Antibody substitutions against a cupin type-2 domain-containing protein

Target sequence: MKVEKSSNIKKLPVEVEGAKKAAIRWLLSKDDGAENFAMRMFELQPGGFTPLHTHPHEHEVFIIEGQGILMYEGKQHKFDAEYVIFVPGNEQHQFKNTGDSVLRFLCIIPASAS

Starting antibody Fv, with heavy and light chains each numbered sequentially: VH: QVQLVQSGAEVKKPGSSVKVSCKASGGSINDFVLSWVRQAPGQGLEWMGWIFPLFENTNYAQKFQGRVIITADESSNTAYMELNSLKSEDTAVYYCAKNLIEEEGPEINTFNLGFDIWGQGTMVTVSS VL: DIVLTQTPLSLPVSLGDQASISCRSSQSLLSSDGNTYLHWYLQKPGQSPKLLIYKVSNRASGVPDRFSGSGSGTDFTLKISRVEAEDLGVYFCSQNNYKYPVTFGAGTKLELK

Structure prediction before any mutation:
Amino acid sequence: MKVEKSSNIKKLPVEVEGAKKAAIRWLLSKDDGAENFAMRMFELQPGGFTPLHTHPHEHEVFIIEGQGILMYEGKQHKFDAEYVIFVPGNEQHQFKNTGDSVLRFLCIIPASAS
Amino acid sequence: QVQLVQSGAEVKKPGSSVKVSCKASGGSINDFVLSWVRQAPGQGLEWMGWIFPLFENTNYAQKFQGRVIITADESSNTAYMELNSLKSEDTAVYYCAKNLIEEEGPEINTFNLGFDIWGQGTMVTVSS
Amino acid sequence: DIVLTQTPLSLPVSLGDQASISCRSSQSLLSSDGNTYLHWYLQKPGQSPKLLIYKVSNRASGVPDRFSGSGSGTDFTLKISRVEAEDLGVYFCSQNNYKYPVTFGAGTKLELK
């Protein structure tokens, strides 16, 4: 069982090719006994972005704070706080912080993808 | 309105490289996808690749993978296309071209529309 | 790669004629978002290509009403209702979709008889 503030969970740099000014916290994962889903929090500094990636698993996303764009299907999709975003499996996508403050969002993936 | 102005004509020997510039004005190169398209004399159009500087992304046509490098310099508002290991078949006019952008509410169609602004073209001749 | 086949490759006309150019793709150009990303360009002698029509039927800025595009799936048509001298040149269809390399048809030369 885990009850913890997200700020107490270690923040790791995203050091994957194609990422910029991005960090991740693994809030809930297999290490906590989560068998079906992993919950991650991403932090992007102004101008930061996730890699342009395709992978088999789907993403369920909730925007906590900040503003940005999702690149998906050749289009930019603007968002800000409290937006929900679903990216199907095997679909190329990329998130970017277009604001002047931090962009933080939750991203839920299957535990098998962690 | 965005305008694209390219560097001048070049004559090259086989095996050498060429780097063509494309300077944007009337808008930032960060705000649109820019492609390079070539046209051999008397022939059709052949897409080589694109760059989207906002995301620092590039994509190259398979035929040119490993020989072409597309870059952008935000401070000079200029994109570049470098083609290496030149052959006589690379003799062509090289164009830079901007995708038409269509915005509808929070959605901006960035990649899928046609090229609405073209540079004037740069003739590259490869001969011994 | 998606192959676009244009017919005819050469189209002799008199001024004032109606002209029609066909573009057929090797697969459907309908995208998952419900749009079809088939575009048309005119390249006049000694000039860069100019966008005429995007997404099958939308005229680009400054393009006269005598140009119209139609089609769906794999079959597309560009029509010129009354050919004028400034319409002479080579017409290209193109598909430009984020999933695929951009490709062009071989071109149709619109020329005086």

All structures and binding effects described here are computed predictions, and none is a measurement.

1. What does heavy L54G + P106N + N109D + light D33S do to the starting design? Result: The modelled interaction gets stronger, and this becomes the template. In CDR-H3, heavy N106 keeps proline's backbone hydrogen bond with target K78, while its amide side chain rests against that lysine and bonds to Y83. Heavy G54 retains a backbone bond to target K96, and heavy D109 still touches target K75, although light S33 gives up a salt bridge there. The added contacts may explain the gain, but no substitution is isolated.

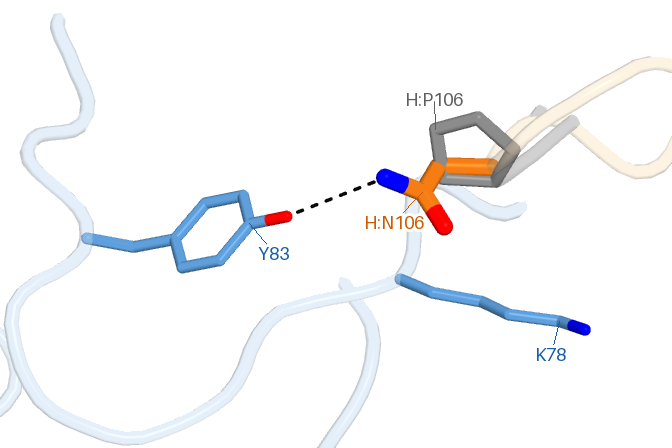
Heavy P106N beside target K78 and Y83, with the old side chain gray, the new one orange and target residues blue. The close-ups each come from a single predicted structure, whose polar contacts are dashed; the text goes by what most predictions agree on, which may be fewer bonds.

2. How does heavy G54L + E107V + D109N + N112S compare with the template? Result: It is inferior by the score. Heavy V107 touches target K75 and H77 but cannot form glutamate's salt bridge, and the shorter heavy S112 loses the hydrogen bond to the backbone of target E73. These polar losses probably outweigh heavy L54's renewed contact with target K96.

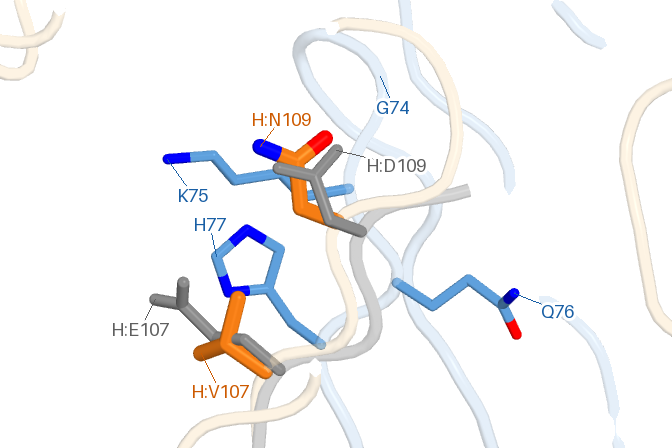
Heavy E107V + D109N near target G74, K75, Q76 and H77.

3. What follows from adding acids with heavy F52D + I108D? Result: The predicted effect is negative. Heavy D108 pairs with target K78, but heavy E103 loses its own salt bridge to that lysine. Nonpolar contact also fades, at target Q76 and K78 for heavy 108 and at target M71 for heavy 52. Exchanging that packing for a relocated charge pair seems a poor trade.

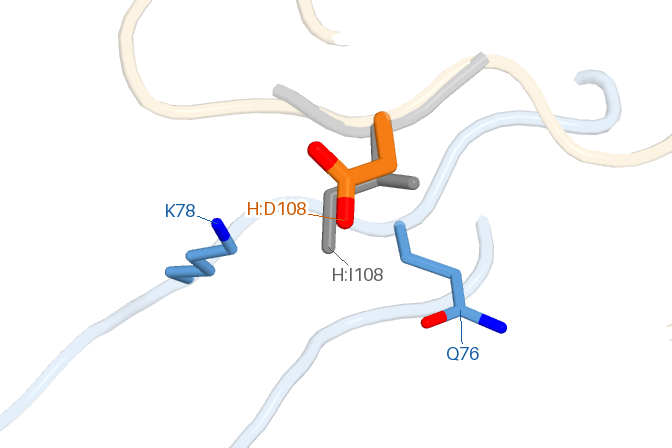
Heavy I108D with target Q76 and K78.

4. How does heavy F55M + N57Y + T110L + light Y98K fare? Result: The modelled interaction gets much weaker. Heavy M55 keeps most of phenylalanine's contacts, but hydrogen bonds disappear from heavy 55 and 57 to target Q94, and from heavy 110 to target Q76. Light K98 only grazes target E73, where tyrosine lay across E73, G74 and Q92. The damage may be cumulative.

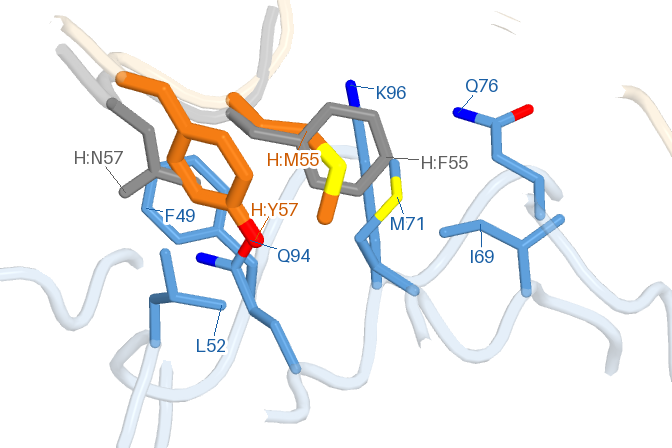
Heavy F55M + N57Y among target F49, L52, I69, M71, Q76, Q94 and K96.

5. What happens with heavy E103I + I108S + T110S + F111A in CDR-H3? Result: The set is expected to hurt. Backbone bonds to target G74 and Q76 survive. However, heavy I103 cannot pair with target K78, heavy S108 loses the packing against target Q76 and K78, and heavy A111 falls short of target M71. Backbone pairing apparently needs side-chain support.

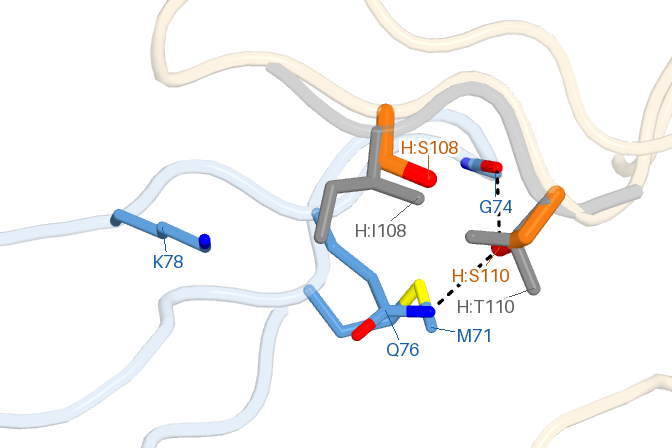
Heavy T110S + I108S alongside target M71, G74, Q76 and K78.

6. Can tyrosines replace acids, as in heavy E107Y + D109Y? Result: The predicted effect is strongly negative. The complex cannot be modelled reliably, so the new contacts are unknown. Both acids lay against target K75, and losing their charge or adding bulky rings could be responsible.

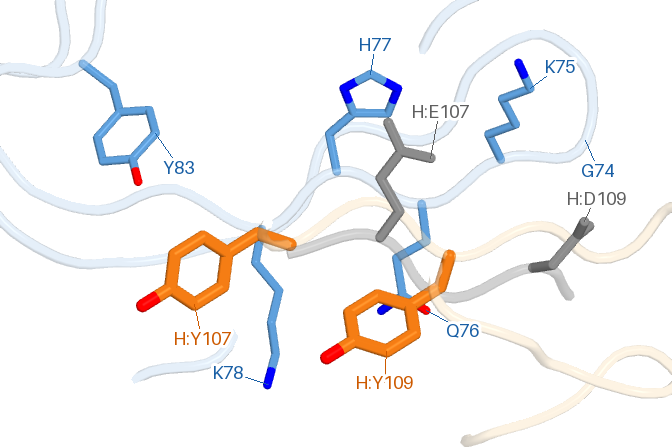
Heavy E107Y + D109Y with target G74, K75, Q76, H77, K78 and Y83.

7. What is the effect of heavy F55T + light Y37D? Result: The score is about level, and the template stays. Heavy T55 touches only target Q94, whereas phenylalanine also reached I69, M71, Q76 and K96. Light D37 makes no lasting contact. The contacts do not explain why so much packing can go at no evident cost.

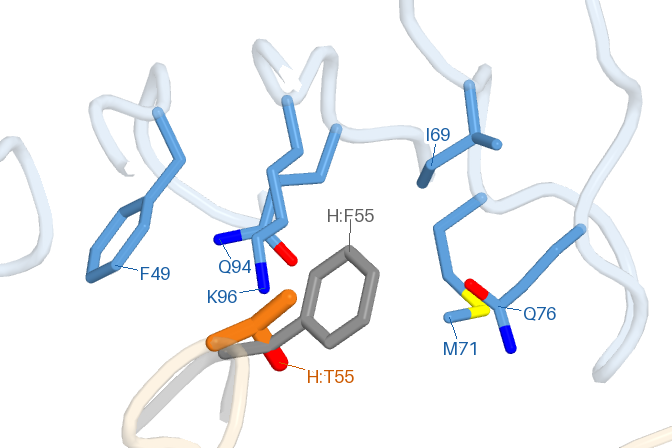
Heavy F55T facing target F49, I69, M71, Q76, Q94 and K96.

8. What does heavy F55M + light Y98W bring? Result: The pair is superior by the score and enters the template. Flexible heavy M55 covers target I69, M71, Q94 and K96 and keeps the backbone bond to Q94. The larger ring of light W98 preserves the hydrogen bond to target Q92 and extends to L52 and M71, while heavy F111 leaves M71. That wider nonpolar coverage is a plausible, unseparated cause.

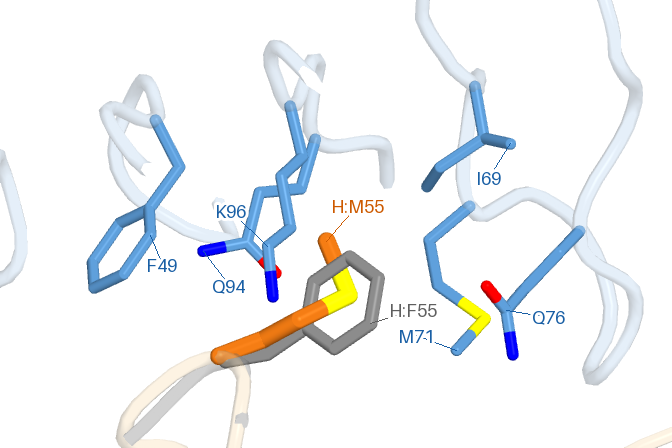
Heavy F55M among target F49, I69, M71, Q76, Q94 and K96.

9. How does the template respond to heavy N112E + light S33D? Result: The modelled interaction weakens. Light D33 and heavy D109 form salt bridges with target K75, but heavy E107 loses its own. Heavy E112 drops the bond to the backbone of target E73 and puts an acid near an acid, which may be the larger cost. Light W98 also loses its bond to target Q92.

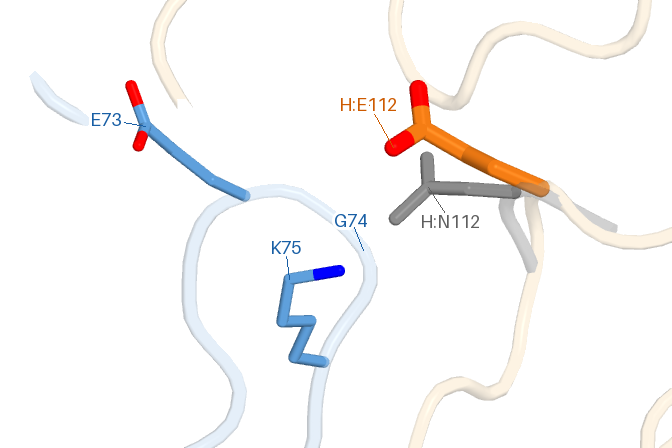
Heavy N112E near target E73, G74 and K75.

10. Does heavy G54F + D109N make a difference? Result: The predicted effect is roughly neutral, so neither is kept. Heavy F54 adds packing against target K96 while holding the same backbone bond, and heavy N109 still touches target K75. Light K99 loses a salt bridge with target E91. Both substituted positions appear tolerant, unless their effects cancel.

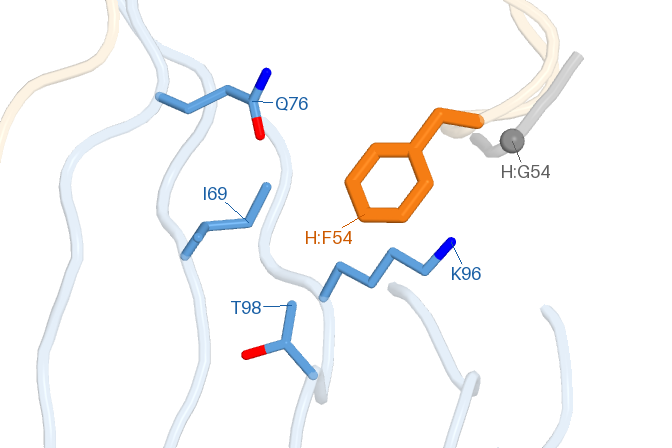
Heavy G54F with target I69, Q76, K96 and T98.

11. What comes of heavy N57Y + light W98K? Result: This pair is expected to hurt. Heavy Y57 stays against target L52 but loses the hydrogen bond to Q94. Light K98 still bonds to target Q92, yet no longer covers L52, M71 or E73, suggesting that a slender, charged chain replaces the broad ring poorly.

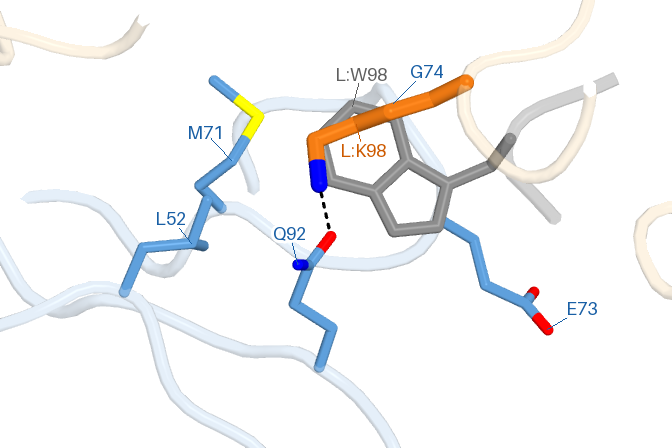
Light W98K beside target L52, M71, E73, G74 and Q92.

12. Where does heavy M55F + N57Q + L113K + light W98Y stand? Result: It is far inferior by the score. Light Y98 lacks tryptophan's contacts with target L52, M71 and Q92, and heavy T110 loses its bond to target Q76. Heavy Q57 keeps asparagine's contacts, and heavy 113 has no lasting target contact in either form. The contacts only partly explain so large a drop, and the new lysine might disturb its own loop.

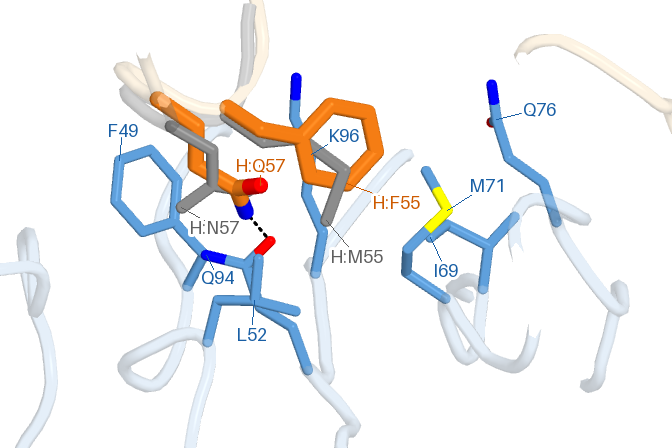
Heavy M55F + N57Q among target F49, L52, I69, M71, Q76, Q94 and K96.

13. What changes with heavy G54Q + E107D? Result: The modelled interaction becomes weaker. Heavy Q54 keeps the backbone bond to target K96. Heavy D107 hydrogen-bonds to target H77 but loses the salt bridge with K75. Aspartate is one carbon shorter than glutamate, so reach may matter as well as charge.

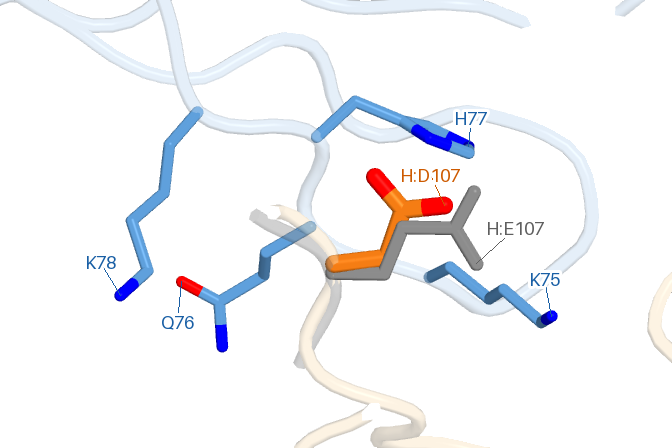
Heavy E107D near target K75, Q76, H77 and K78.

14. How does heavy T110L + N112S perform? Result: The predicted effect is negative. Heavy L110 leans on target Q76 without threonine's hydrogen bond, and both it and light W98 lose contact with target M71. Heavy S112 again misses the bond to the backbone of target E73. Either substitution could account for the decline.

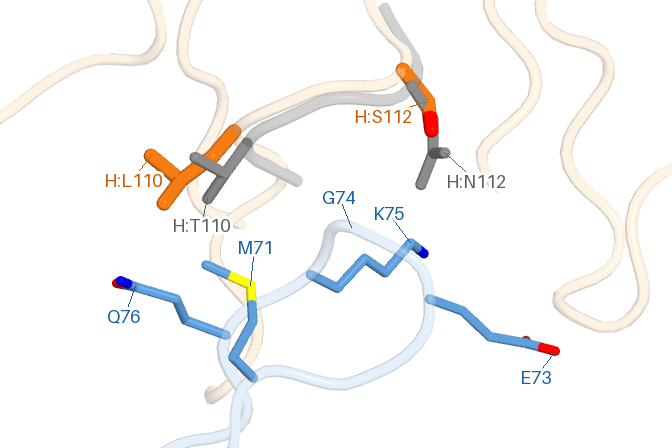
Heavy T110L + N112S along target M71, E73, G74, K75 and Q76.

15. What about heavy F52L + T110V? Result: The pair is expected to help and joins the template. Heavy V110 gives up the hydrogen bond to target Q76 but lies against both M71 and Q76, keeping its backbone bond with G74. Heavy L52 only brushes target M71 and Q76. Valine has threonine's shape without the hydroxyl and may fit here better than the longer leucine, though the credit is shared.

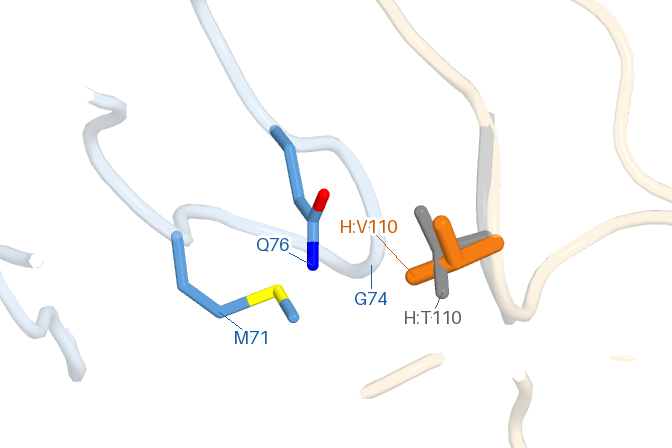
Heavy T110V with target M71, G74 and Q76.

16. What does heavy N57T + N112G + light S32G + Y37R produce? Result: The modelled interaction is much weaker. Heavy T57 preserves the contacts with target L52 and Q94, but the glycines remove hydrogen bonds to target E73 from both chains. Light R37 also brings positive charge close to target K75. Lost bonds and repulsion probably combine.

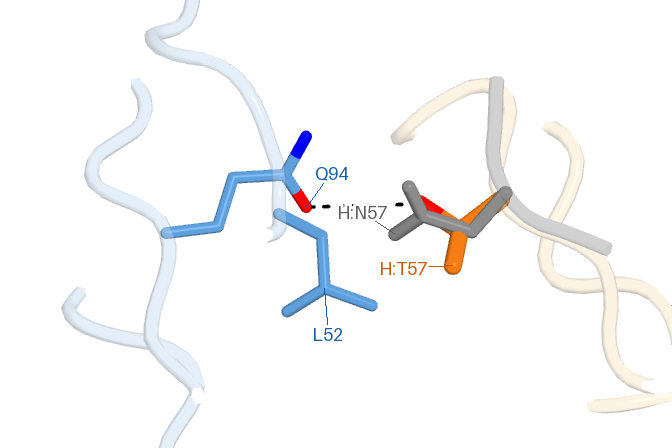
Heavy N57T beside target L52 and Q94.

17. How do the polar replacements heavy L52N + V110T compare? Result: They are inferior by the score. Heavy T110 adds a bond to the backbone of target G74 but loses contact with M71, which heavy N52 only skims. Light K99's salt bridge with target E91 also goes. Nonpolar side chains seem preferable around the methionine.

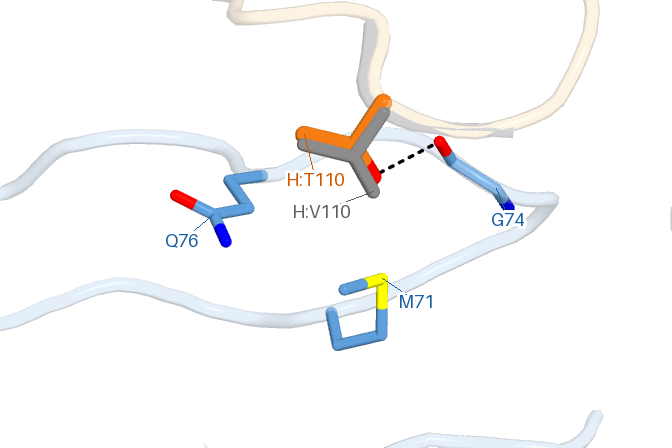
Heavy V110T with target M71, G74 and Q76.

The best design comes from trial 15 and is far superior to the start by the score, with a confidently predicted interface. It carries heavy F52L + L54G + F55M + P106N + N109D + T110V and light D33S + Y98W.

Final sequence: VH: QVQLVQSGAEVKKPGSSVKVSCKASGGSINDFVLSWVRQAPGQGLEWMGWILPGMENTNYAQKFQGRVIITADESSNTAYMELNSLKSEDTAVYYCAKNLIEEEGNEIDVFNLGFDIWGQGTMVTVSS VL: DIVLTQTPLSLPVSLGDQASISCRSSQSLLSSSGNTYLHWYLQKPGQSPKLLIYKVSNRASGVPDRFSGSGSGTDFTLKISRVEAEDLGVYFCSQNNWKYPVTFGAGTKLELK

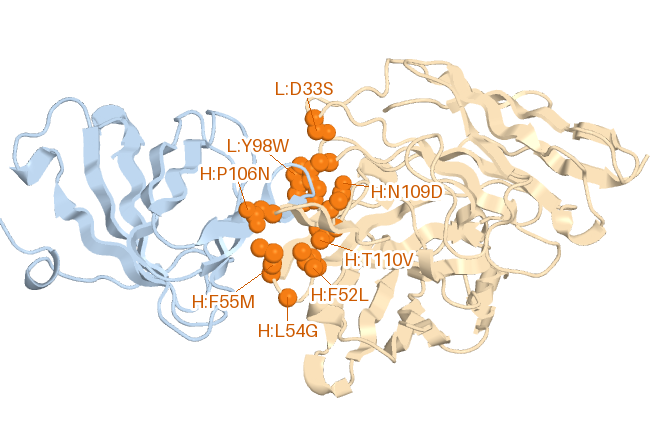
The whole final complex, with the target pale blue, the binder pale orange and side chains that differ from the start as orange spheres.

What does this target want from a binder? Although substitutions were tested only in groups, the predictions favor a CDR-H3 that pairs its backbone with target G74, Q76 and K78, supported by nonpolar heavy I108 and F111. They favor glutamates at heavy 103 and 107, facing target K78 and K75, and asparagine at heavy 106, reaching target Y83. Around target M71 they favor hydrophobic side chains: compact heavy V110, flexible heavy M55 and broad light W98. Hydrogen bonds from heavy N57 to target Q94, and from heavy N112 and light S32 to target E73, complete the pattern, while heavy 54 appears to serve mainly through its backbone.

The predictions disfavor shortening or neutralizing heavy E107, replacing heavy N112, putting tyrosine at heavy 57 or lysine at light 98, and making heavy 52 polar. They also argue against placing positive charge near target K75, or adding an acid that merely takes over an existing salt bridge.